Researcher: The target is the glycerol-3-phosphate dehydrogenase NAD-dependent N-terminal domain-containing protein from Gammaproteobacteria.

Target sequence: MKRSKISVLGGGSWGTTTASVISRQCNAVLWARDAQIVDEINQDHTNTRYLPDATLHPKLTATTALNVAVEHADAVLIAVPSSHFREVLVNALPDMPRTFR

Starting nanobody, numbered sequentially along the chain: DVQLQESGGGLVQAGGSLRLSCAASGSFSRFIFTGWWRQAPGKEREFVARISYTKRTDLADSVKGRFTISIDSAENTLALQMNRLKPEDTAVYYCFAKTFDEYWGQGTQVTVSS

Modeller: All structures and substitution effects here are computed predictions, not measurements.

Researcher: What do R30K, F100N and D101S do to the starting binder?

Modeller: Predicted affinity falls sharply. In the parent sequence, the best design so far, F100 in CDR3 nestles among target K5, I6, S7, N27, V29, A69 and A73. Binder D101 forms a salt bridge with target K5, and R30 in CDR1 hydrogen-bonds to target H72. The variant cannot be placed reliably. A small polar asparagine probably suits that largely nonpolar patch poorly, though the substitutions are not separated.

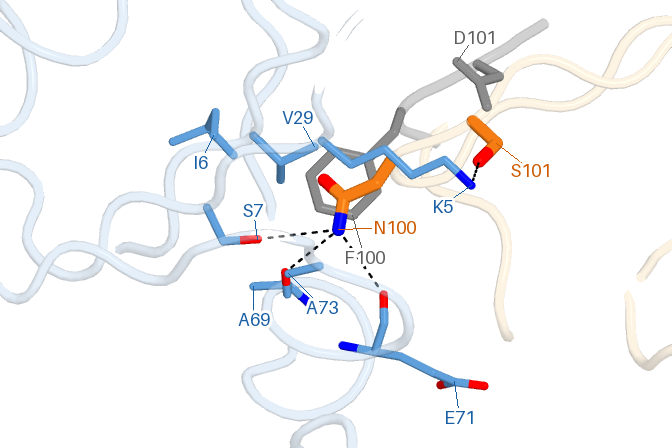
F100N and D101S (old side chains gray, new orange) with target K5, I6, S7, V29, A69 and A73 (blue). In every panel, a dashed line is a polar contact in that particular model; the description keeps to bonds found in a majority of the models.

Researcher: What about R50H with T99G?

Modeller: The pair is predicted to be damaging. R50 in CDR2 only grazes target N42 and Q43, while T99 in CDR3 brushes target V29, T61 and V68. These marginal contacts do not explain the loss, and the variant has no dependable binding geometry.

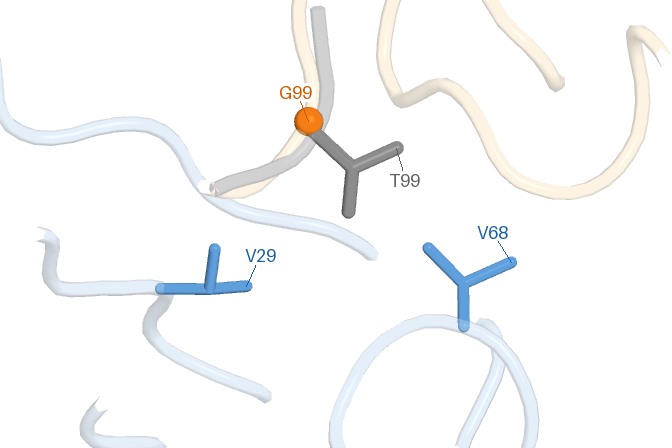
T99G with target V29 and V68.

Researcher: And F33A alone?

Modeller: Predicted affinity falls. This CDR1 phenylalanine rests against target N42 and T61. The variant's placement is uncertain, but alanine is presumably too short to fill the same space.

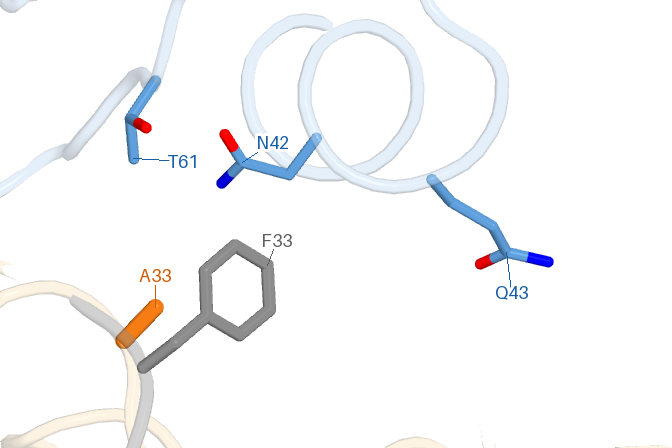
F33A with target N42, Q43 and T61.

Researcher: How does S52A fare?

Modeller: It is predicted to be beneficial and enters the parent sequence. Neither residue at this CDR2 position keeps contact with the target, so the effect is probably indirect, perhaps through loop shape. Binder I32 gains packing with target V68, and binder T54 with target D39. Binder Y53 shifts onto target A65, giving up its packing with V38 and T63 and its bond to the T64 backbone.

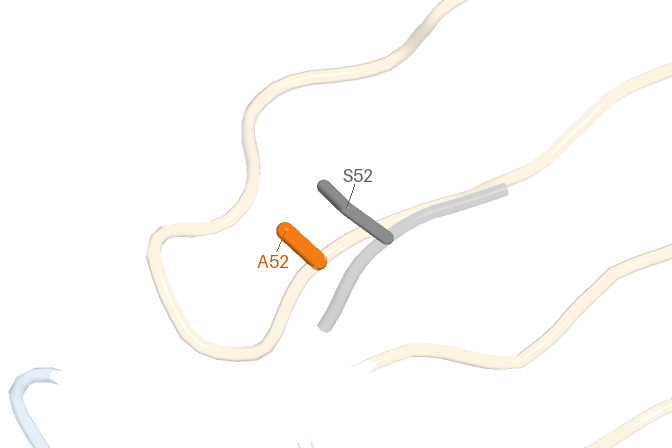
S52A, with no target residue near enough to draw.

Researcher: What happens with R56K and T57I?

Modeller: Predicted affinity rises, and both CDR2 substitutions are kept. Like the arginine, lysine lies against target D39 and hydrogen-bonds to Q43, although it no longer packs against Q43. Positive charge thus stays beside an acidic residue. Binder position 57 has no persistent contact before or after, so the contacts leave the gain unexplained.

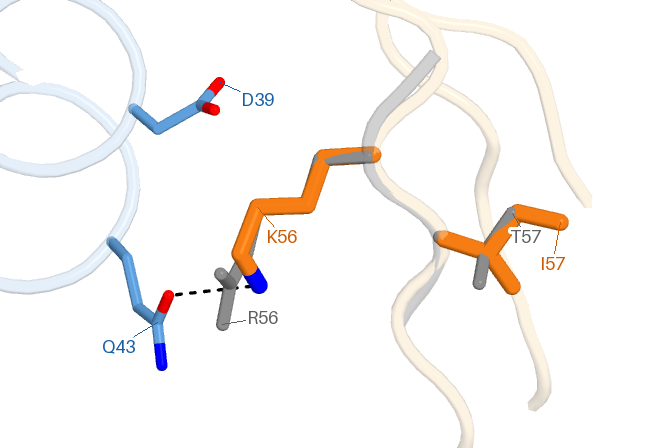
R56K and T57I with target D39 and Q43.

Researcher: Staying in CDR2, what does Y53N do?

Modeller: It is predicted to be deleterious. Tyrosine lies across target T64 and A65, whereas asparagine hydrogen-bonds to target T63. Binder R50 gains a bond to the target's N42 backbone, while binder T54 leaves target A35. The new polar contacts apparently do not repay the lost packing.

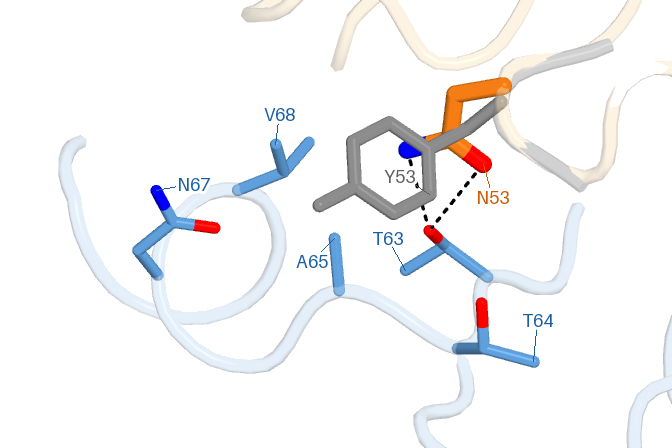
Y53N with target T63, T64, A65, N67 and V68.

Researcher: And Y53H?

Modeller: Predicted affinity falls, so tyrosine stays. Histidine sits against target T63 and hydrogen-bonds to T63 and T64, including the latter's backbone. Binder R50 again reaches the target's N42 backbone, but binder T54 loses its packing against target A35 and D39. Extra hydrogen bonds need not help, since polar groups must shed water to form them.

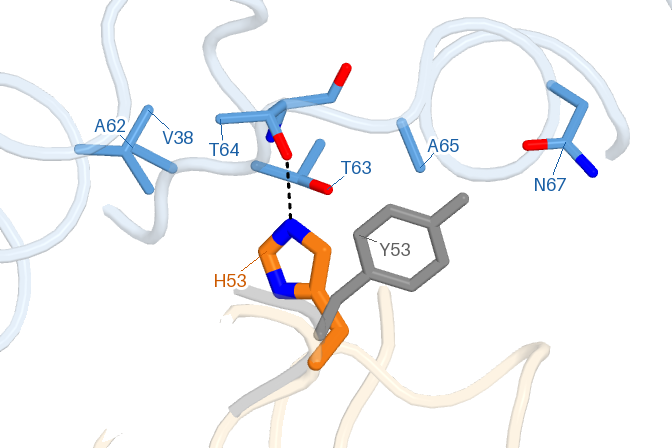
Y53H with target V38, A62, T63, T64 and A65.

Researcher: The next round pairs K56H with F100V. What follows?

Modeller: A large drop in predicted affinity, with no trustworthy model of the complex. Valine is nonpolar but probably too short to span target K5, I6, S7, N27, V29 and A73 as phenylalanine does. Histidine may also disturb the lysine's contacts with target D39 and Q43.

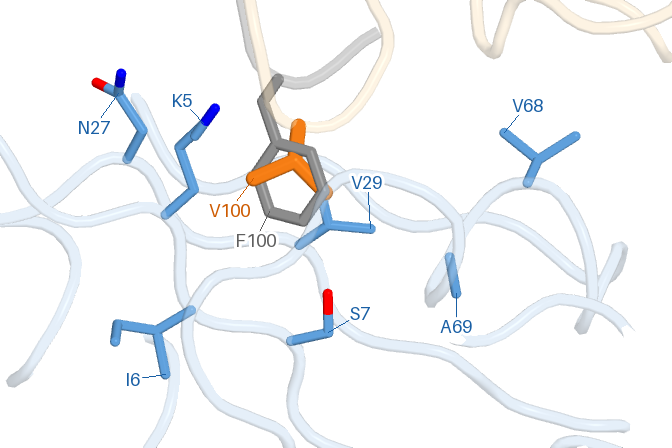
F100V with target K5, I6, S7, N27 and V29.

Researcher: What about R30L with F100L?

Modeller: Together they are predicted to be severely damaging, and the binder's position becomes uncertain. In the current parent sequence, R30 forms a salt bridge with target E71, which leucine cannot make. At binder position 100, leucine lacks the broad, flat ring that covers the patch around target I6 and V29. Either change could contribute.

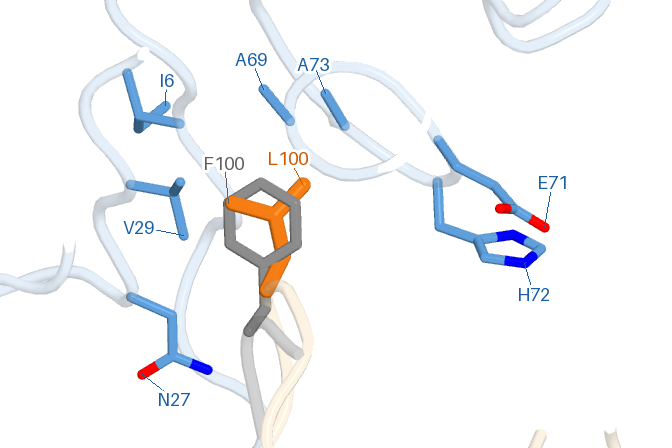
F100L with target I6, N27, V29, A69 and A73.

Researcher: How do I32V, F33L and T99V fare together?

Modeller: They are predicted to be neutral, and the parent sequence stands. In CDR1, I32 touches target V29, T61, T63 and V68, while the shorter valine keeps only T63. Binder L33 retains target N42 and adds T61, and binder position 99 remains peripheral. Elsewhere, binder D58 meets target Q43, and binder K98 and E102 engage target K59. These gains may offset the losses, which include binder T54's contact with target A35 and binder K56's bond to target Q43.

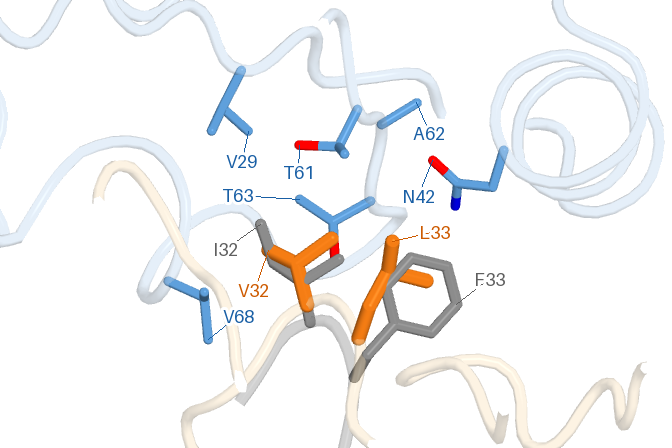
I32V and F33L with target V29, N42, T61, T63 and V68.

Researcher: And R30G, I32K and F33I, all in CDR1?

Modeller: Predicted affinity falls steeply, and no reliable arrangement emerges. Glycine cannot keep the salt bridge to target E71, and branched isoleucine may fit against target N42 differently from phenylalanine. Lysine brings a charge to where binder I32 meets target V29 and V68, a plausible penalty that this round does not isolate.

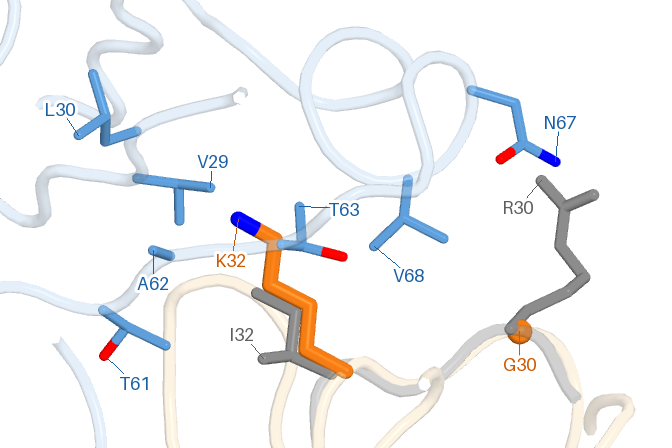
I32K and R30G, overlaid on the earlier design's pose, with target V29, T61, T63 and V68.

Researcher: What does R50P do alone?

Modeller: It is predicted to be strongly deleterious. The arginine only skims target N42 and Q43, so lost contacts hardly account for this. The variant cannot be positioned with confidence, but proline restricts the backbone and lacks an amide hydrogen, so it may distort the strand entering CDR2.

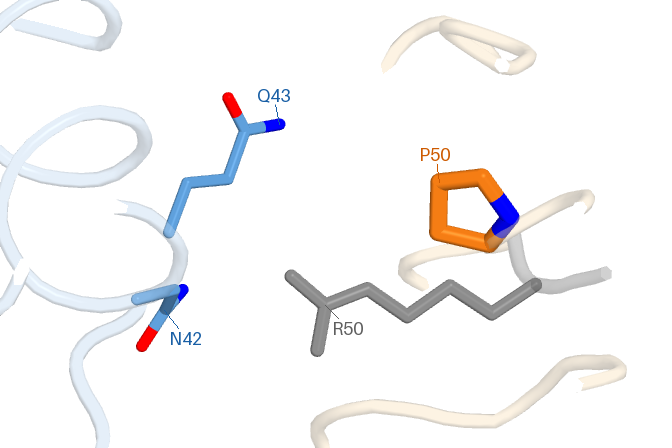
R50P with target N42 and Q43.

Researcher: What comes of R30S, F33L and Y53D?

Modeller: The combination is predicted to be advantageous, and all three join the parent sequence. Serine gives up the salt bridge to target E71 and just brushes V68. Leucine keeps the contact with target N42, and aspartate trades packing against target T64 and A65 for a hydrogen bond to T63.

Binder D58 now meets target Q43, while target K59 gains a backbone hydrogen bond from binder K98 and a salt bridge with binder E102. These contacts also appear in the neutral round containing F33L, so they may not explain the gain. Binder I32 and T54 lose target T61 and A35 respectively, and binder K56 loses its bond to target Q43. No single substitution can take the credit.

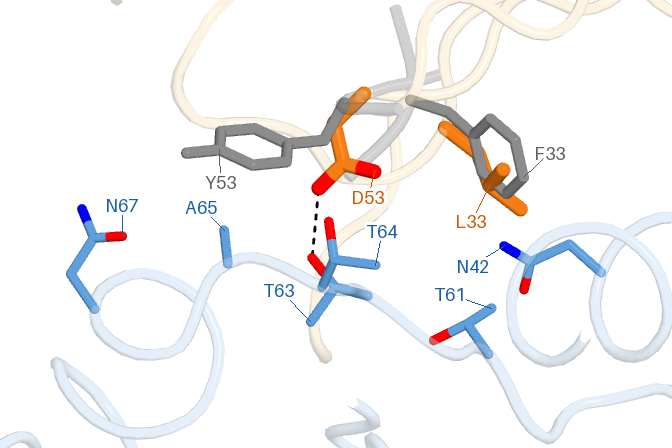
Y53D and F33L with target N42, T61, T63, T64 and A65.

Researcher: From there, what does D53F do?

Modeller: Predicted affinity falls a long way. The ring settles against target A65 and V68 but cannot hydrogen-bond to T63. Binder K56 regains its bond to target Q43, while binder T54 stops packing against target D39. This background seems to prefer a small acidic residue. The T63 bond is unlikely to be the whole reason, since asparagine and histidine also make it and fare worse than tyrosine.

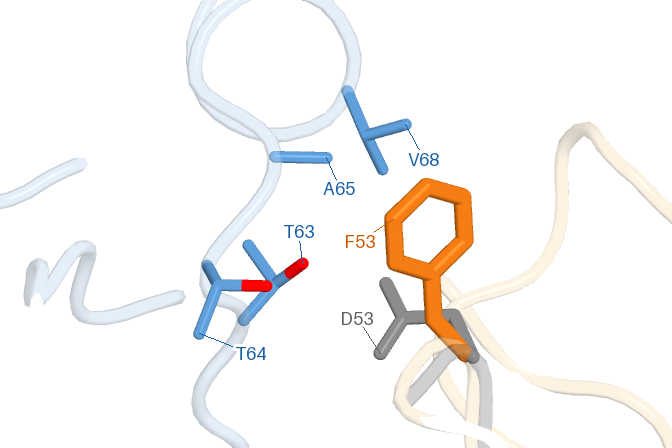
D53F with target T63, T64, A65 and V68.

Researcher: How about F100Q with D101S?

Modeller: That pair is predicted to be highly damaging. Glutamine still touches target K5 and V29 and hydrogen-bonds to S7 and the A69 backbone, but loses the ring's packing with I6, N27 and A73 and the backbone bond to N27. Serine forfeits the aspartate's salt bridge to target K5 and bond to N27. New contacts from binder I32 and K98 to target T61, and binder K56 to target Q43, apparently cannot compensate.

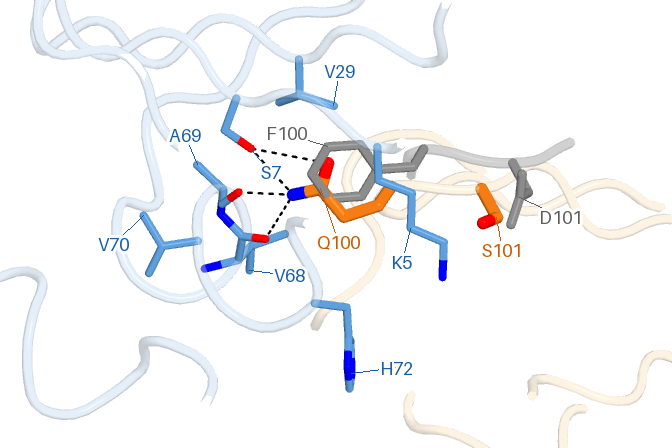
F100Q and D101S with target K5, S7, V29 and A69.

Researcher: And F100M by itself?

Modeller: Predicted affinity falls sharply. Methionine keeps the backbone bond to target N27 and reaches much the same patch, packing against S7 instead of N27. Binder I32 and T54 regain target T61 and A35, while binder K98 loses its bond to target K59. With such similar contacts, the likely inference is that a rigid aromatic ring fills this site better than a flexible chain.

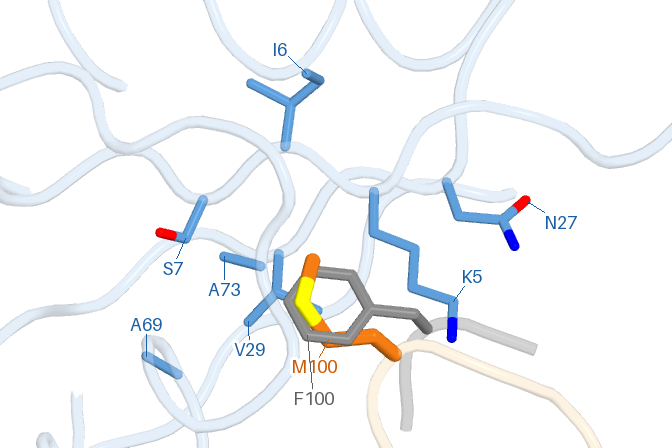
F100M with target K5, I6, S7, N27, V29, A69 and A73.

Researcher: Which design is best overall?

Modeller: The one carrying R30S, F33L, S52A, Y53D, R56K and T57I. Its predicted affinity is far above the starting binder's, and its interface is modelled with confidence.

Final sequence: DVQLQESGGGLVQAGGSLRLSCAASGSFSSFILTGWWRQAPGKEREFVARIADTKKIDLADSVKGRFTISIDSAENTLALQMNRLKPEDTAVYYCFAKTFDEYWGQGTQVTVSS

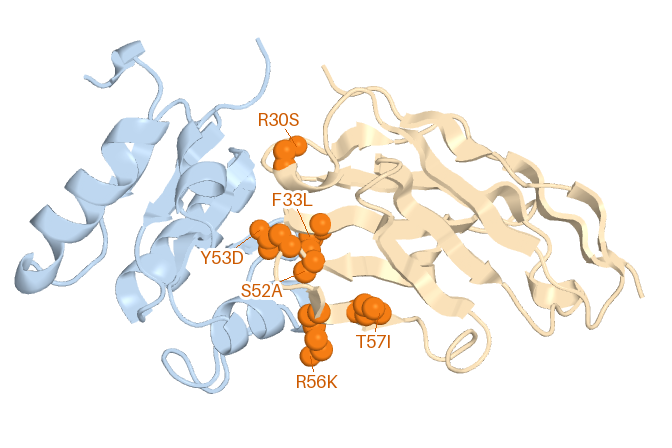
The whole final complex, with the target pale blue, the binder pale orange and side chains that differ from the start as orange spheres.

Researcher: So what does this target want from a binder?

Modeller: In CDR3, the predictions favor phenylalanine at 100, against target K5, I6, N27, V29 and A73. Beside it, acidic binder residues D101 and E102 pair with target K5 and K59, and binder K98 meets target K59 and T61.

In CDR1, they favor a nonpolar residue at 32, facing target V29, T63 and V68, and leucine or phenylalanine at 33, against target N42. Arginine at binder position 30 appears dispensable.

In CDR2, they favor alanine at 52 and, alongside S30 and L33, aspartate at 53 bonding to target T63. Binder T54 and K56 meet target D39, and binder D58 rests against target Q43.

The clearest binder changes to avoid are replacing F100, shrinking position 33 to alanine, and placing proline at 50 or phenylalanine, asparagine or histidine at 53. A charge at 32 is also suspect, though it appears only in combination.